# Reading the interface between a minibinder and a NifU family protein

Our target was a NifU family protein from Ureaplasma: MPNKYTPDMHEQDLKKIQSVLNDLRIYVQADGGDFIFDRYENQIVYIQLSGACVGCFLTNVTYEENLKKILMQEVPNIKDVVLTQPNNANPLNPLPFKI

Our starting binder had 90 residues: SNSDEDAEKDAQLIEFTQWTIEFIIANTGKKLRKKIEKIVKKYGGETLEENLAILLEIKEVLIKARAPNSHLMLVDFGIKRLKEAIAERN

The site was mostly helical. Binder helix 1 laid F16, W19 and F23 along the target's stretch from T62 to Q73. Binder helix 4 set M73 among target L24, Y27, L67 and I70, placed L74 and F77 against target I70, and made polar contacts on either side.

The structures here were computed, and every effect on binding is a prediction rather than a measurement. Each trial changed the current lead, the best design up to that point, and was compared with it. I'll always flag target residues; the rest belong to the binder.

## Helix 1 and the two ends of the helix 4 patch

Trial 1 combined Q12->R in helix 1 with V61->I in helix 3, and was predicted to boost binding. Q12 had only grazed target Q73, whereas the longer arginine rested against target P76. Position 61 had no lasting target contact either way. Extra reach or better internal packing might explain the gain, and both changes entered the current lead.

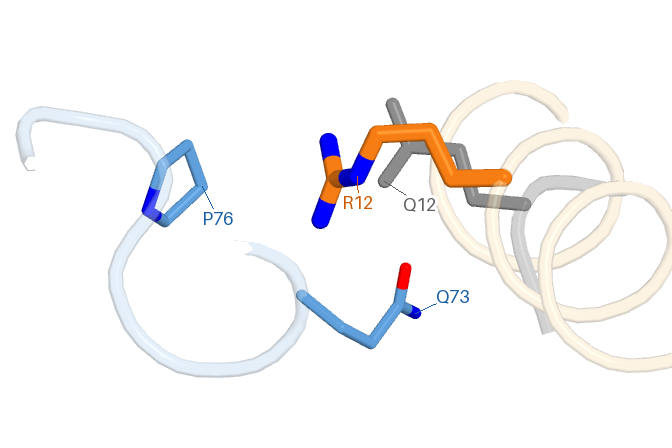
Q12->R beside target Q73 and P76, with the old side chain gray, the new one orange and target residues blue. Each close-up shows one of several predicted models, with close polar atoms joined by dashes; the text follows the consensus of the predictions, so the two can differ.

In trial 2, W19->Y and F77->N made the modelled interaction much weaker. W19 had leaned on target K69, and F77 had covered target I70, Q73 and E74. The variant could not be placed reliably, so we have no new contacts to read. Shrinking two aromatic side chains may have removed too much surface, and the pair was dropped.

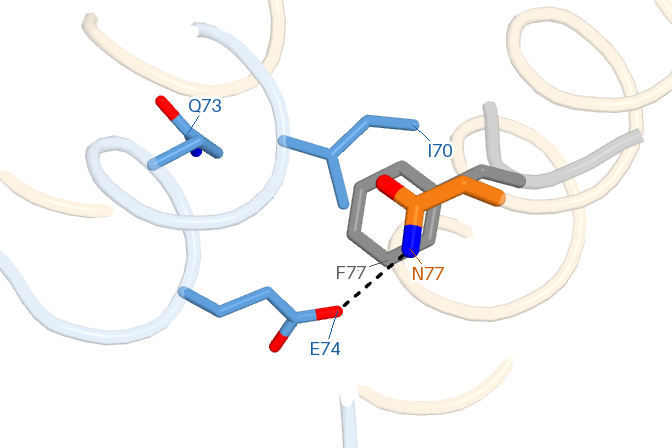
F77->N with target I70, Q73 and E74.

Trial 3 tried D6->A alongside W19->Y and F77->N, and was predicted to diminish binding sharply. D6, in helix 1, had made no regular contact with the target, and removing its charge did not rescue the pair. Again no dependable complex emerged.

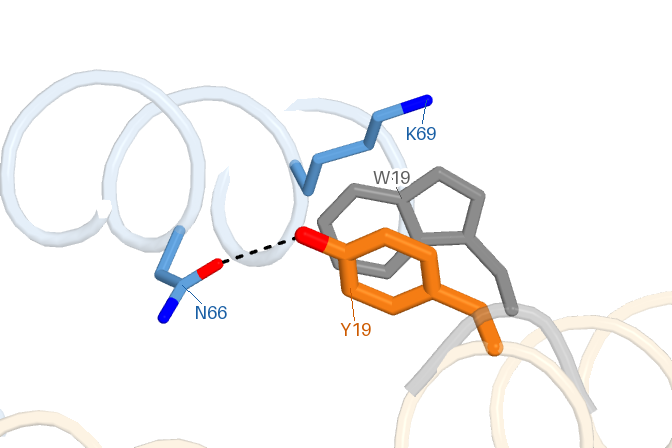
W19->Y with target N66 and K69.

Trial 4 paired N69->G with F77->N, both in helix 4, and the modelled interaction got far weaker. N69 had touched and hydrogen-bonded to target D31; glycine offered only a backbone bond. N77 kept target I70 and hydrogen-bonded to target E74, but lost the ring's packing on target Q73 and E74. F77->N was common to these three setbacks, making it a suspect, though it was never tested alone.

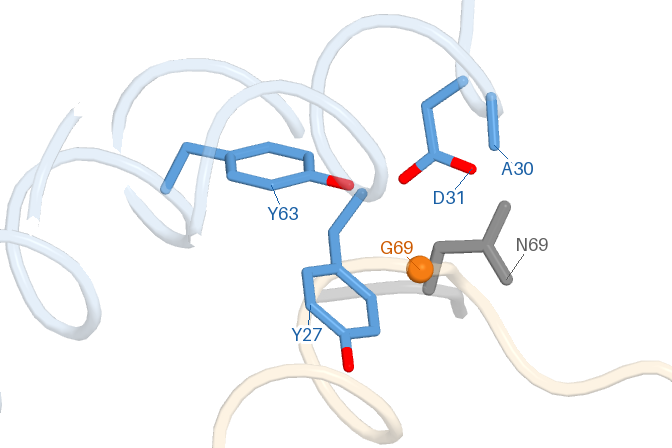
N69->G near target Y27, A30, D31 and Y63.

Trial 5 introduced L13->M, F16->M and N69->M, which together were predicted to diminish binding. Position 13 still just brushed target Q73, and M16 kept the ring's partners, target K69, I70 and Q73. M69 spread over target Y27, A30 and D31 but gave up the hydrogen bond to the aspartate. Losing that bond, or exchanging a rigid ring for a flexible chain, may have outweighed the added packing. The current lead stood.

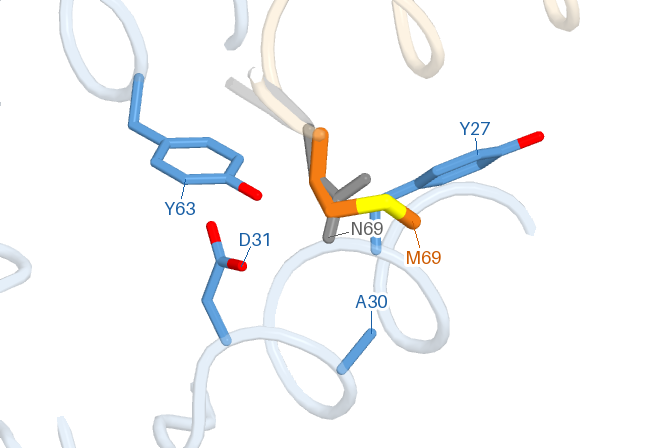
N69->M near target Y27, A30, D31 and Y63.

With W19->Y, N69->G and S70->M in trial 6, the modelled interaction got stronger. Y19 still lay against target K69 and added packing and a hydrogen bond with target N66. S70 had made backbone bonds to target Y63 and N66; methionine packed against both, while the backbones of G69 and M70 bonded to target D31.

The first turn of a helix has free backbone NH groups that suit an aspartate, so helix 4 may have found a better seat. All three changes were carried forward and share the credit. Notice that two had fared badly in the company of F77->N.

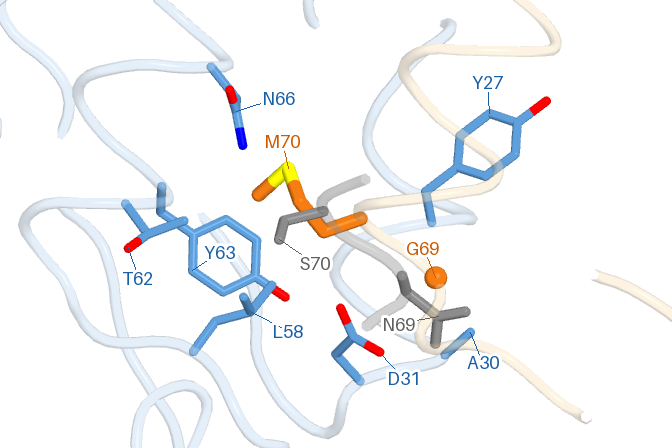
S70->M and N69->G among target residues including D31, Y63 and N66.

## Around target I70, Q73 and E74

Trial 7 made one change, F77->Y, and it was predicted to boost binding. The ring kept its place against target I70, Q73 and E74 and gained a hydrogen bond to the glutamate. Tyrosine plausibly suited this border between nonpolar surface and a carboxylate, and it joined the current lead.

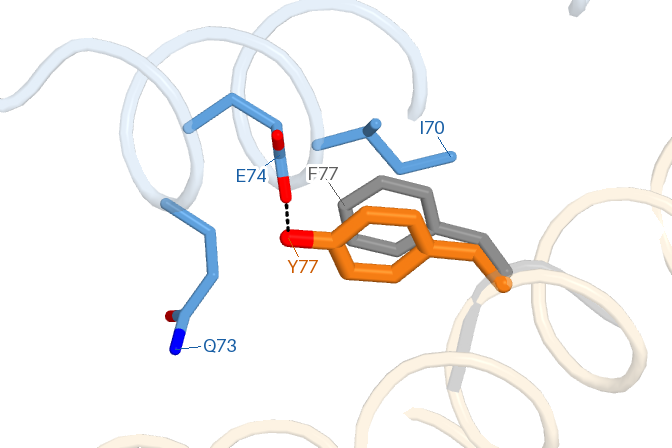
F77->Y facing target I70, Q73 and E74.

Y19->S and R81->K, in trial 8, left the modelled interaction weaker. Serine hydrogen-bonded to target K69 but surrendered tyrosine's packing and its bond to target N66. On helix 4, lysine preserved arginine's salt bridge to target E74 and avoided the like charge of target K16. That points toward the missing ring as the cost, although the changes were not separated.

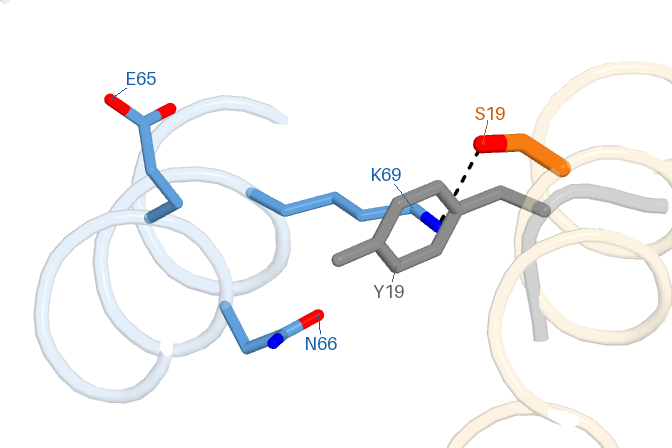
Y19->S with target E65, N66 and K69.

Trial 9, D4->P with Y77->N, left predicted binding about the same. Position 4, early in helix 1, engaged the target in neither form. N77 packed less widely than tyrosine but held on to target I70 and the hydrogen bond to target E74, whose salt bridge passed from R81 to K80. Asparagine had made those same contacts in trial 4, so its acceptability apparently depended on the surrounding design. The current lead kept Y77.

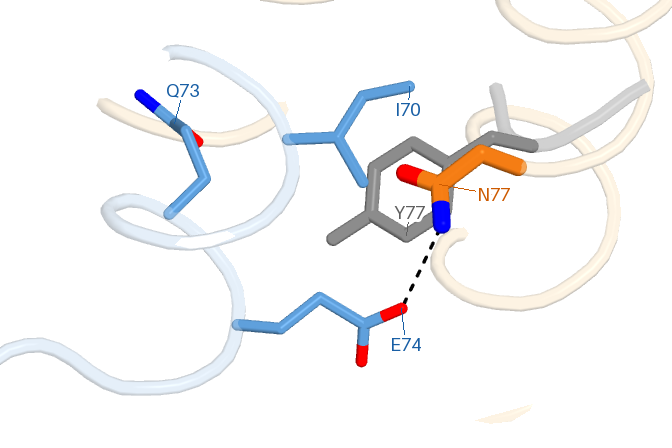
Y77->N beside target I70, Q73 and E74.

## The aromatic face of helix 1

Trial 10 tested F16->H alone, and the modelled interaction became much weaker. Phenylalanine had rested on target K69 and I70; histidine instead touched and hydrogen-bonded to target Q73. Nearby, Y19 lost its hold on target N66. My reading is that a polar ring was a poor match for an isoleucine and a lysine's hydrocarbon stem, and the new bond could not compensate.

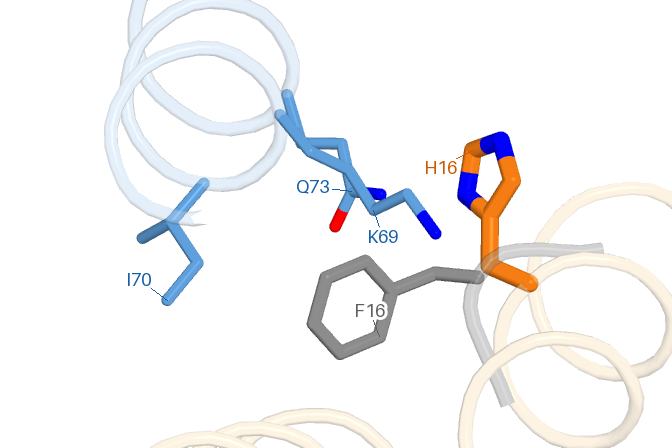
F16->H with target K69, I70 and Q73.

In trial 11, F16->Q and Y19->N were predicted to diminish binding greatly. Glutamine left target K69 and I70 and merely skimmed target Q73, while asparagine sustained none of tyrosine's contacts with target N66 and K69. Two polar amides probably could not replace the broad surfaces of two rings.

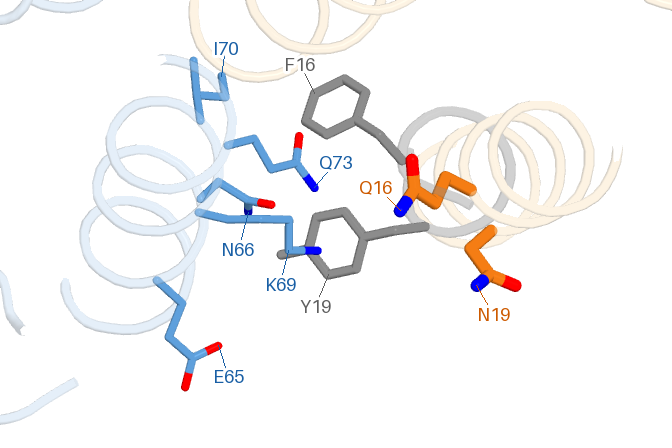
F16->Q and Y19->N opposite target E65, N66, K69, I70 and Q73.

## Helix 4 and the helices behind it

Trial 12 brought L72->M, Y77->L and R81->H to helix 4, giving a far weaker modelled interaction. M72 lay on target Y27 as leucine had. L77 retained only target I70, and H81 replaced the salt bridge to target E74 with packing and a hydrogen bond. The glutamate thus lost both its tyrosine and its charged partner, a plausible cause that this trial did not isolate.

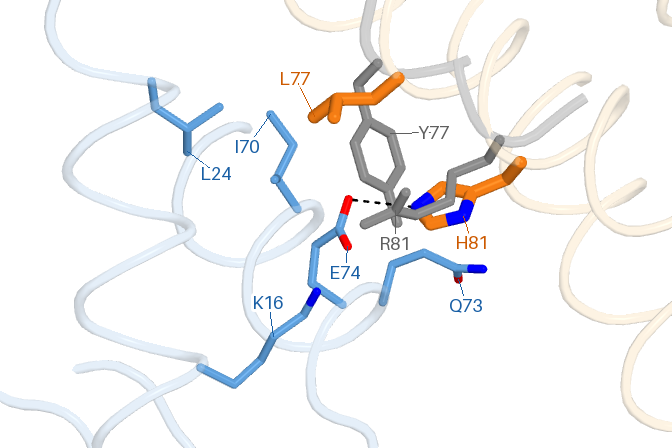
Y77->L and R81->H with target K16, L24, I70, Q73 and E74.

After E49->Q, K59->R and Y77->N in trial 13, predicted binding was essentially unchanged. The first two sat in helix 3, with no persistent target contact before or after. N77 again traded away some packing while keeping target I70 and the bond to target E74. None of these changes was adopted.

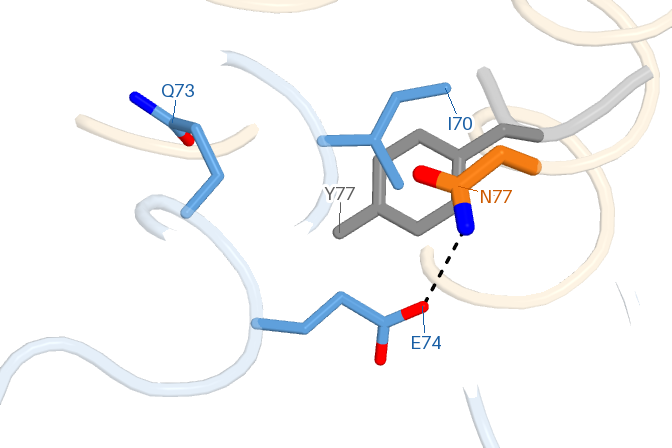
Y77->N against target I70, Q73 and E74.

Trial 14 made the change L32->E in helix 2, and the modelled interaction held roughly level. Neither side chain settled against the target, which probably explains why a new charge mattered so little. L32 stayed.

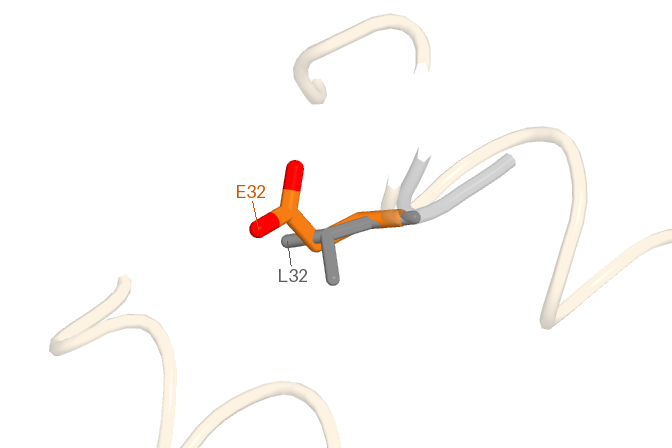
L32->E, with no target residue near enough to draw.

## Along the target helix from T62 to E74

Trial 15 combined F23->Y, P68->H and L74->S, and was predicted to diminish binding severely. Y23 gained a hydrogen bond to target T62 but lost phenylalanine's contact with target N66. In the loop before helix 4, H68 kept proline's partner, target L58, and also reached target D31. S74 swapped leucine's packing on target N66 and I70 for a hydrogen bond to the asparagine, from which Y19 also came away. New polar contacts seemingly did not repay the lost packing.

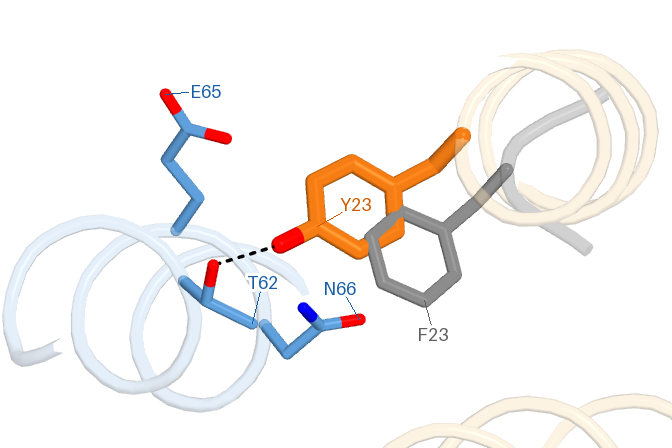
F23->Y near target T62, E65 and N66.

F23->L, D76->N and Y77->M made up trial 16, and the modelled interaction grew much weaker. F23 had covered target T62 and N66, while D76 and Y77 on helix 4 had hydrogen-bonded to target Y27 and E74, respectively. With no trustworthy placement for the variant, we can only suspect that removing two rings and a charge disturbed too much.

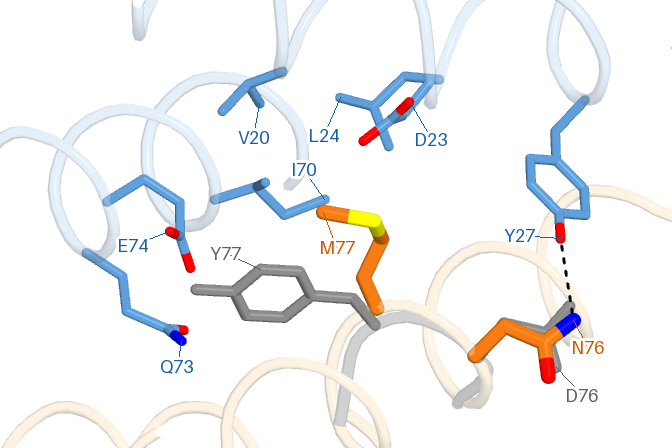
Y77->M and D76->N among target residues including Y27, I70 and E74.

Trial 17 tried I61->V with Y77->N, and predicted binding hardly moved. Position 61 remained off the interface. N77 preserved tyrosine's contact with target I70 and its bond to target E74, and K80 took over the salt bridge from R81. The current lead was retained.

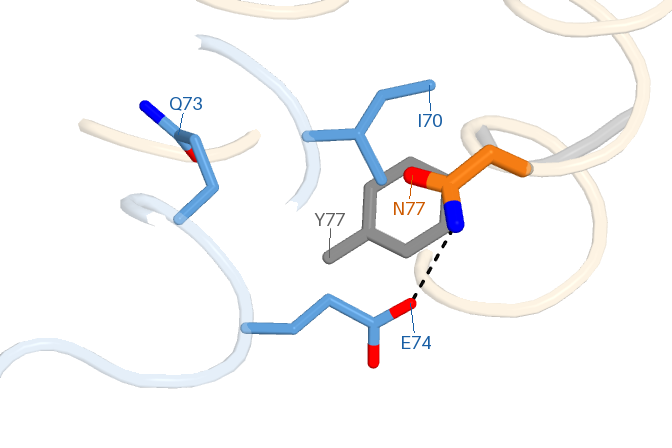
Y77->N alongside target I70, Q73 and E74.

## The interface as a whole

The best design overall came from trial 7 and carried Q12->R, W19->Y, V61->I, N69->G, S70->M and F77->Y. Its interface was modelled with confidence, and it was predicted to bind far more strongly than the start.

Here is its sequence: SNSDEDAEKDARLIEFTQYTIEFIIANTGKKLRKKIEKIVKKYGGETLEENLAILLEIKEILIKARAPGMHLMLVDYGIKRLKEAIAERN

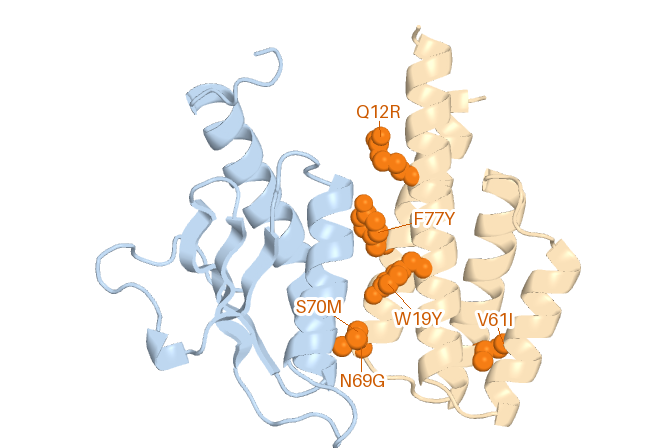
The final complex, with the target pale blue, the binder pale orange and side chains that differ from the start as orange spheres.

So what did this target want? On helix 1, the predictions favored aromatic rings: F16 against target K69 and I70, Y19 bonding to target N66, and F23 over target T62 and N66. The evidence was cleanest for F16, which was changed alone.

On helix 4, they favored G69 and M70, introduced together with Y19, presenting their backbone to target D31. Nonpolar M70, L72, M73 and L74 filled the middle, though M73 was never varied. At the edges, D76 bonded to target Y27 and R81 paired with target E74. Position 77 did best with a side chain that both touched target I70 and hydrogen-bonded to target E74: tyrosine, or asparagine only in the later background.

The predictions argued against polar replacements at 16, and against combinations that put small polar residues at 19 or 74 or stripped target E74 of its partners. Above all, they favored hydrogen bonds added while the packing around target N66, K69 and I70 stayed in place.